Mutations in a nanobody designed against a protein from Anaerocolumna jejuensis

The starting design was a nanobody of 122 residues that sat, mainly through its CDR2, against a dinitrogenase iron-molybdenum cofactor biosynthesis domain-containing protein from Anaerocolumna jejuensis DSM 15929. All structures and binding effects described here were computed, not measured. Residues are numbered sequentially along each chain, without an antibody numbering scheme.

Target sequence: MSYRVGFASIDGAVVDEHFGSARYWQIYDIDAKETFVETRKTAAKCAGHCEGGFDHILAVLDDCDALFVSRIGESAAAVMIAKGKRVFEAQGAVEDIIAELIENDYWSMSHGSDI

Starting nanobody: QVQLVESGGGLVQPGGSLRLSCAASGFISEVKIMGWYRQAPGKQRELVARFFNGLFSEYADSVKGRFTISGDNAKNTVYLQMNSLKPEDTAVYYCNANIRLSPDTRETDDYWGQGTQVTVSS

Predicted starting complex, target first:
């Protein structure tokens, strides 16, 4: 029922950081209500591919079930999904997204369809 | 009764573009999710993109950066703009929606369109 989400957001108002350059993540636990956990920092990715790939950000966000970012590239999304995370591009404010997550059980919809 | 009607499929050359649309109609209280799945011959149906109540979207990694999902909430309609099409995008594309029929319940059900063929070939 409870799950942990990370928002790529400098100040927690809007999802405003691209995955590859995100420096701040606002961590929430979501169930019948939201609980702010902490702000986490990640090193911004280089303009090109950095040594170590995604190991740093995976370690920092290991406990997150889902990530909300303004943009994410195909390679990064594939890596996060392979680690069992859901990745979303957001078009709304953090509080609006949280309200939607609380109102709906989107996590029971897990992993897409095997149809 | 809820109906999902897709349109916009067809034959296109590699590198080309198509725009799919899907409209939900009937007795609907709220459309929670609208999205697109696809199925190529001999393969399982797979998620392409989902649009959650106009607030956030999810894409398959194979289409990220080439496809864009968008919606028109006033018309219960979702669009899939497909750019830089490749032969591997050839499939039947199905609209899917998760819909709440009555304001008296939080229950929702999934609905599917009939599918529209997209063929990317020289």
């Amino acid at each position: 029922m409870s799950y942990r989400v990370g928002f790529a957001s400098i100040d927690g108002a809007v999802v405003d950081e691209h995955f590859g350059s995100a420096r701040y993540w606002q961590i929430y636990d979501i169930d019948a209500k939201e609980t702010f956990v902490e702000t986490r920092k990640t090193a911004a990715k280089c303009a090109g591919h950095c040594e170590g790939g995604f190991d740093h950000i995976l370690a920092v966000l290991d406990d997150c079930d889902a990530l909300f970012v303004s943009r994410i590239g195909e390679s990064a999304a594939a890596v996060m999904i392979a680690k069992g995370k859901r990745v979303f591009e957001a078009q709304g404010a953090v509080e609006d997204i949280i309200a939607e997550l609380i109102e709906n059980d989107y996590w029971s919809m897990s992993h897409g369809s095997d149809i | 009764q809820v109906q999902l009607v897709e349109s916009g499929g067809g034959l296109v050359q590699p590198g080309g573009s198509l725009r799919l649309s899907c409209a939900a109609s009937g007795f609907i209280s709220e459309v929670k999710i609208m999205g697109w799945y696809r199925q190529a011959p001999g393969k399982q149906r797979e998620l392409v993109a989902r649009f959650f109540n106009g607030l956030f979207s999810e894409y398959a990694d194979s289409v990220k950066g080439r496809f864009t999902i968008s919606g028109d909430n006033a018309k219960n309609t979702v669009y899939l703009q497909m750019n830089s099409l490749k032969p591997e995008d050839t499939a039947v594309y199905y609209c899917n929606a998760n819909i709440r029929l009555s304001p008296d319940t939080r229950e929702t059900d999934d609905y599917w369109g009939q599918g529209t063929q997209v063929t990317v070939s020289s």

CDR2 ran alongside the target strand containing Phe88 and Glu89, making backbone hydrogen bonds there and in the following loop. Binder Lys32 in CDR1 and Lys64 in the framework formed salt bridges with target Glu100 and Glu89, respectively. Each mutant was made from, and compared with, the best design so far, termed the parent sequence.

The binder bearing Glu58→Leu was predicted to engage the target far less tightly than the parent sequence did. This CDR2 glutamate had formed a salt bridge with target Arg86 and rested against target Phe88. The mutant could not be placed reliably, but leucine cannot pair with arginine, so the lost charge was a likely cause.

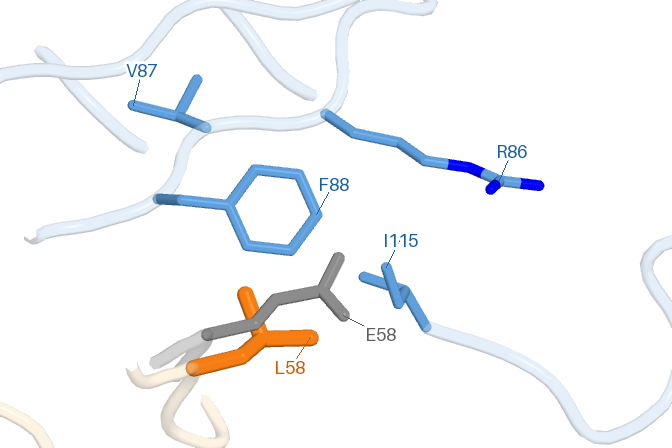
Glu58→Leu near target Arg86 and Phe88, with the old side chain in gray, the new one in orange and target residues in blue. Here and below, any dashes link polar atoms that lie close in one sampled model; only those that persist from model to model count as bonds in the text.

With Phe56→Thr, the binder was a much weaker predicted hit than the parent sequence. The CDR2 phenylalanine had nestled among target Phe68, Phe88, Ala90, Ile97 and Tyr106. No dependable binding mode emerged, presumably because a small, polar threonine could not fill this hydrophobic pocket.

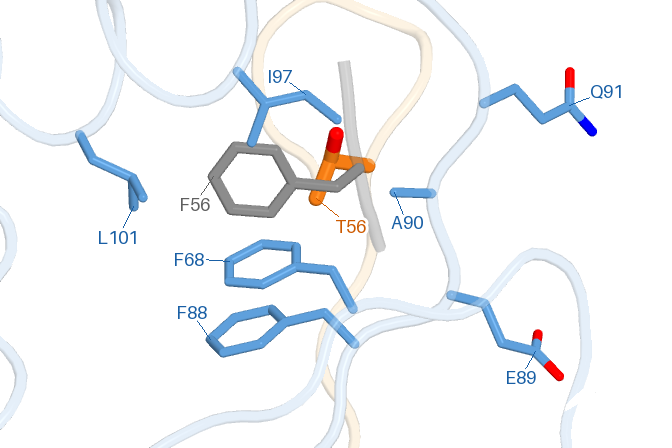
Phe56→Thr among target Phe68, Phe88, Ala90 and Ile97.

At the same position, Phe56→Tyr left the predicted affinity about unchanged. Tyrosine kept most of the pocket contacts, though not the packing on target Tyr106 or the backbone hydrogen bond to target Gln91, and binder Ile33 lost touch with target Met109. The aromatic ring appeared to matter most, with the hydroxyl tolerated but offering no gain.

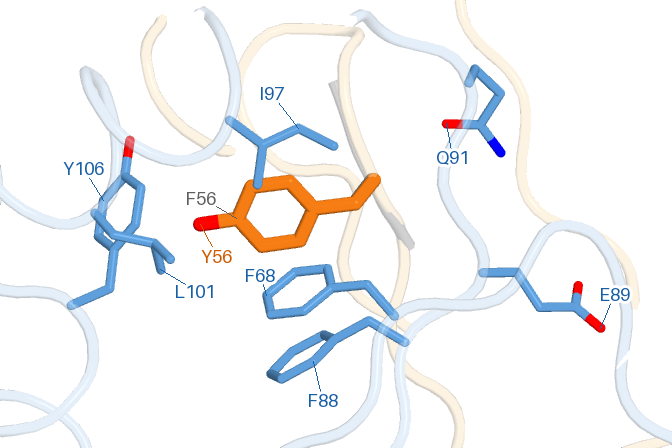
Phe56→Tyr with target Phe68, Phe88, Ile97 and Tyr106.

The CDR2 mutant Arg50→Gly/Leu55→Thr/Tyr59→Phe was expected to bind far less tightly than the parent sequence. Leu55 had lain against target Asp96 and Glu100 while its backbone bonded to target Gln91 and Gly92. Arg50 had sat near the like-charged target Arg86, and Tyr59 had only grazed target Glu89. The mutant's placement was uncertain, and the loss could not be assigned to any one mutation.

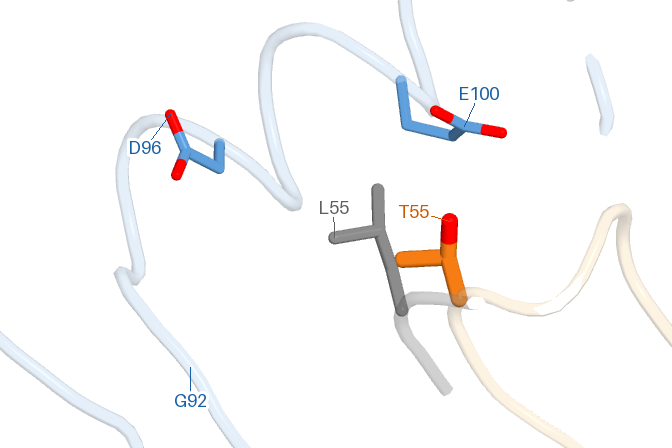
Leu55→Thr beside target Gly92, Asp96 and Glu100.

Phe52→Tyr gave a stronger predicted hit than the parent sequence. This CDR2 ring still lay against target Phe88 and Tyr106, and it gained a hydrogen bond to target Arg86. The added hydroxyl probably suited a site where an aromatic surface bordered a charged group. This mutant became the parent sequence.

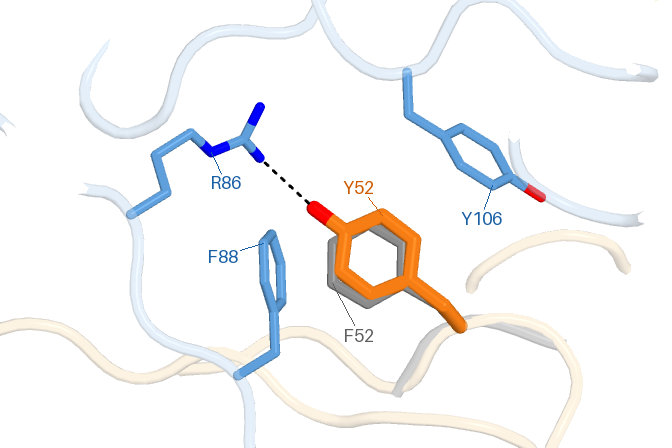
Phe52→Tyr with target Arg86, Phe88 and Tyr106.

Within the binder, Val31→Ile/Asn53→Ser/Asn98→Leu made little difference to the computed affinity. Serine in CDR2 preserved the asparagine's hydrogen bond and packing with target Glu100, suggesting that either small donor would serve. Position 31 in CDR1 made no lasting contact, and Leu98 in CDR3 merely brushed target Met109. Binder Glu30 also came near the like-charged target Glu103.

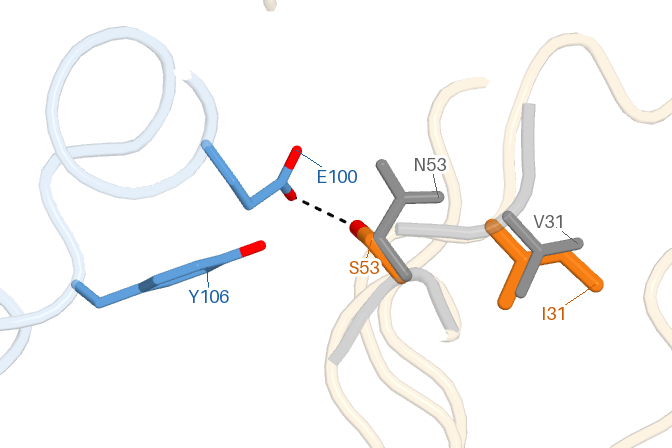
Asn53→Ser and Val31→Ile, with target Glu100 and Tyr106.

The binder carrying Ser57→Thr was predicted to hold the target about as tightly as the parent sequence did. Both residues hydrogen-bonded to target Glu89 from backbone to backbone, an interaction that need not depend on the side chain.

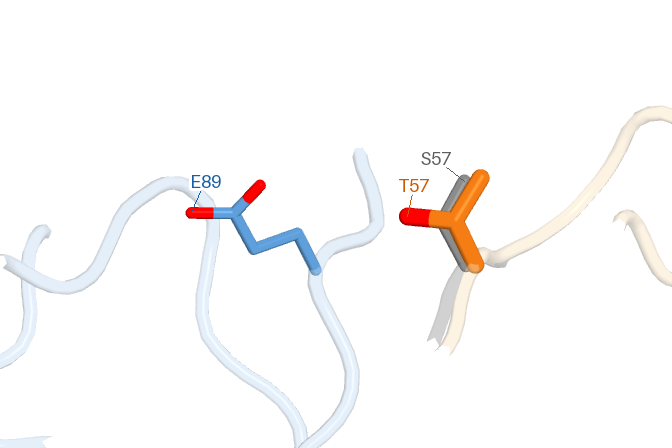
Ser57→Thr next to target Glu89.

Tyr52→Glu/Phe56→Leu/Ser57→Asn produced a far weaker predicted hit, with no trustworthy placement on the target. The mutations removed both CDR2 rings that had met target Phe88 and Tyr106, and put a negative charge near target Glu100. Losing that aromatic packing was a plausible cause, although the separate effects, including that of Asn57, were not resolved.

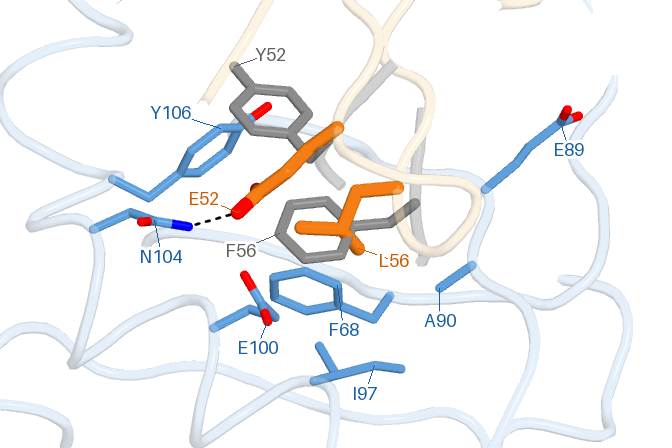
Phe56→Leu and Tyr52→Glu among target Phe68, Ile97, Glu100 and Tyr106.

In CDR3, Thr108→Val did not appreciably alter the modelled affinity. Neither residue touched the target consistently. Binder Arg106 lost its hydrogen bond to the backbone of target Glu103, which suggested that this bond contributed little.

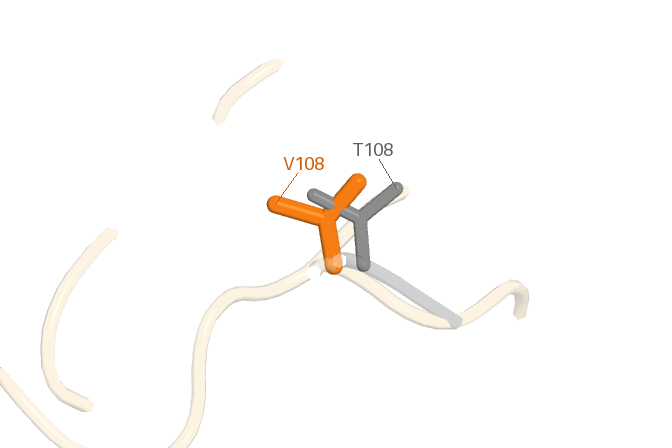
Thr108→Val, with no target residue close enough to be drawn.

The binder bearing Tyr52→Gln/Arg106→Lys/Asp110→Leu was expected to engage the target less tightly than the parent sequence did. Glutamine hydrogen-bonded to target Glu100 and still touched target Tyr106, but gave up the tyrosine's contacts with target Arg86 and Phe88. In CDR3, Lys106 lost the arginine's hold on target Glu103, and position 110 remained out of steady contact. The missing ring was the likeliest explanation, though it was not tested alone.

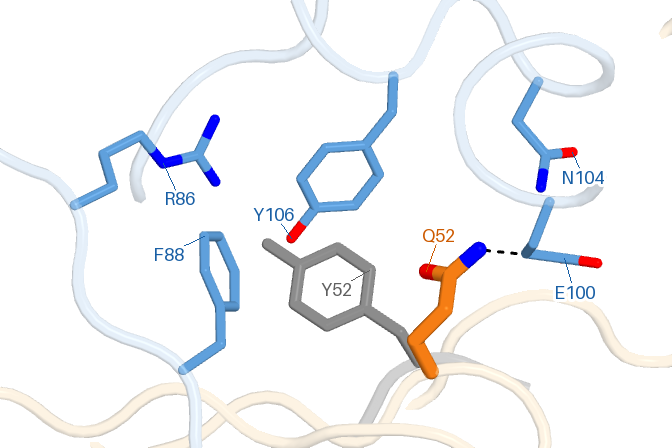
Tyr52→Gln with target Arg86, Phe88, Glu100 and Tyr106.

With Ser57→Ala, the binder was a predicted hit comparable to the parent sequence. The backbone bond to target Glu89 survived, implying that the serine hydroxyl was dispensable. Elsewhere, binder Phe56 gained contact with target Glu100, and binder Glu30 approached the like-charged target Glu103.

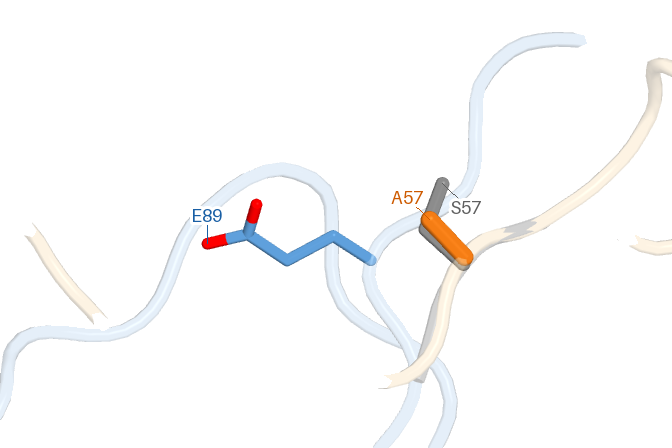
Ser57→Ala next to target Glu89.

Together, Ile33→Asp/Ser57→Gly/Asp110→Ser decreased the predicted affinity. Ile33 in CDR1 had packed against target Tyr106, which aspartate scarcely reached. Gly57 retained the backbone bond to target Glu89, and Ser110 made no stable contact. Trading a hydrophobic contact for a charge may have been costly, as may the flexibility of glycine in a paired backbone.

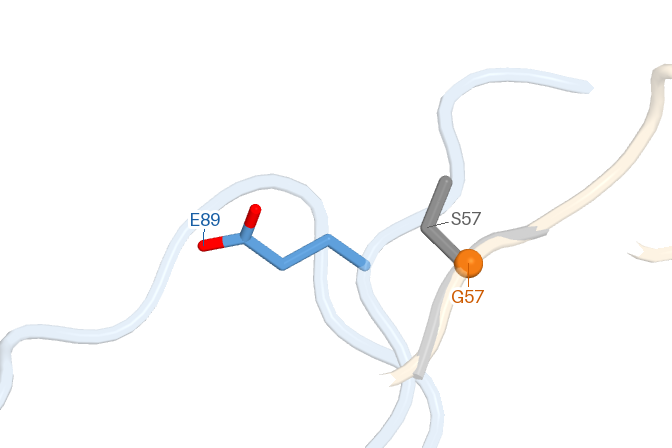
Ser57→Gly next to target Glu89.

The mutant Tyr52→Thr/Tyr59→Ser/Arg106→Leu was modelled as binding less tightly than the parent sequence. Threonine touched target Glu100 and Tyr106 but no longer Arg86 or Phe88, while Ser59 and Leu106 made no steady contacts. The binder shifted, and its Lys64 lost the salt bridge to target Glu89. New contacts, including a hydrogen bond from binder Arg50 to target Tyr106, apparently did not compensate.

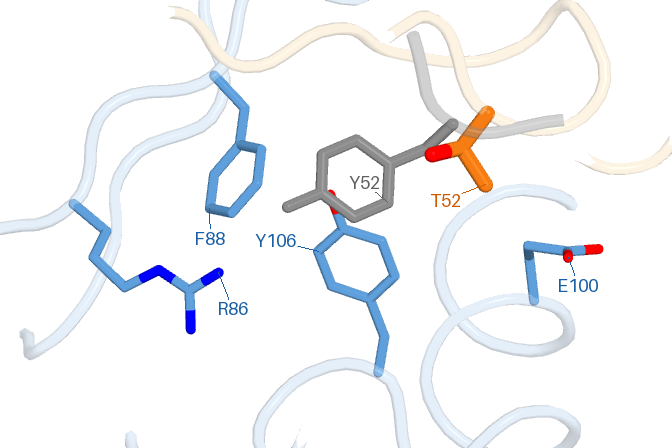
Tyr52→Thr with target Arg86, Phe88, Glu100 and Tyr106.

Tyr52→Phe/Ser57→Ile/Glu58→Arg yielded a much weaker predicted hit than the parent sequence. Phe52 kept its aromatic packing but lost the hydrogen bond to target Arg86, and Ile57 kept the backbone pairing. Arg58 bonded to the backbone of target Asp114 and Ile115, yet placed a positive charge beside target Arg86 where the salt bridge had been. This repulsion probably added to the cost of undoing the earlier gain at position 52.

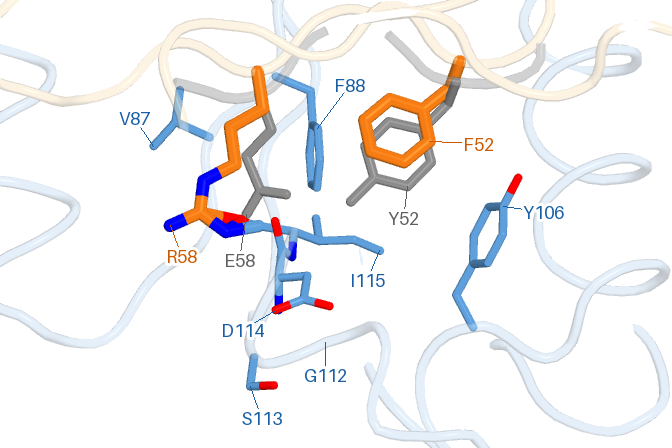
Glu58→Arg and Tyr52→Phe near target Phe88, Tyr106, Asp114 and Ile115.

Within the binder, Ile33→Gly/Arg50→Leu/Glu58→Arg sharply decreased the computed affinity. Gly33 lost the packing on target Tyr106, and Leu50 hardly touched that residue. Although the mutation at position 50 removed a positive charge near target Arg86, Arg58 introduced another, and binder Tyr52 lost its contacts with target Arg86 and Phe88. Every mutant lacking Glu58 had fared far worse, consistent with an important salt bridge.

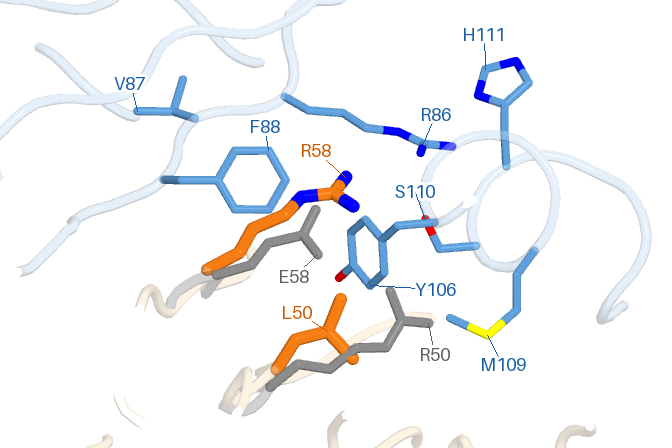
Glu58→Arg and Arg50→Leu near target Arg86, Phe88 and Tyr106.

The binder bearing Ser29→Phe/Asn53→Ser/Gly54→Glu was predicted to engage the target more tightly than the parent sequence did. In CDR2, Ser53 kept the hydrogen bond to target Glu100, and Glu54 made a backbone hydrogen bond to target Gln91, which glycine had only skimmed. Phe29 in CDR1 made no lasting contact. Binder Lys32 exchanged its salt bridge with target Glu100 for packing on target Asn104, and framework Tyr37 reached target Gly112 and Ser113. The gain may have reflected this broader adjustment, but no single mutation could be credited. All three were retained.

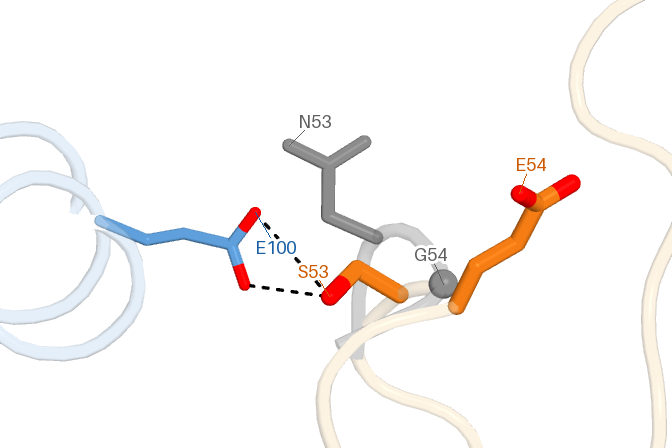
Asn53→Ser and Gly54→Glu, with target Glu100.

That mutant was the best design overall. It differed from the start by Ser29→Phe/Phe52→Tyr/Asn53→Ser/Gly54→Glu, had a confidently modelled interface, and was predicted to bind far more strongly.

Final nanobody: QVQLVESGGGLVQPGGSLRLSCAASGFIFEVKIMGWYRQAPGKQRELVARFYSELFSEYADSVKGRFTISGDNAKNTVYLQMNSLKPEDTAVYYCNANIRLSPDTRETDDYWGQGTQVTVSS

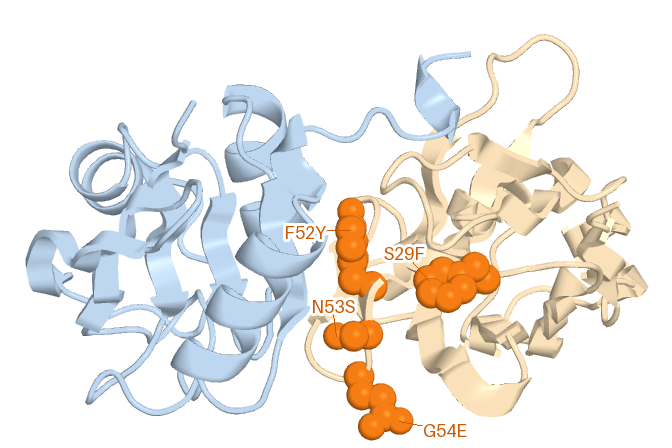
The final complex, with the target in pale blue, the binder in pale orange and side chains differing from the start as orange spheres.

The predictions favored a binder whose CDR2 paired with the target backbone at Glu89 and Gln91 and presented three key side chains. Position 56 called for an aromatic ring, phenylalanine or tyrosine, in the pocket formed by target Phe68, Phe88, Ala90 and Ile97. Position 52 did best with tyrosine, which combined packing on target Phe88 and Tyr106 with a hydrogen bond to target Arg86. Position 58 favored glutamate, opposite the same arginine. Around these, the best design kept hydrophobic residues at 33 and 55 and a small hydrogen-bond donor at 53, while serine, threonine and alanine served about equally at 57. The predictions argued against a leucine or a positive charge at 58, against losing the ring at 52 or 56, and, less certainly, against glycine or aspartate at 33.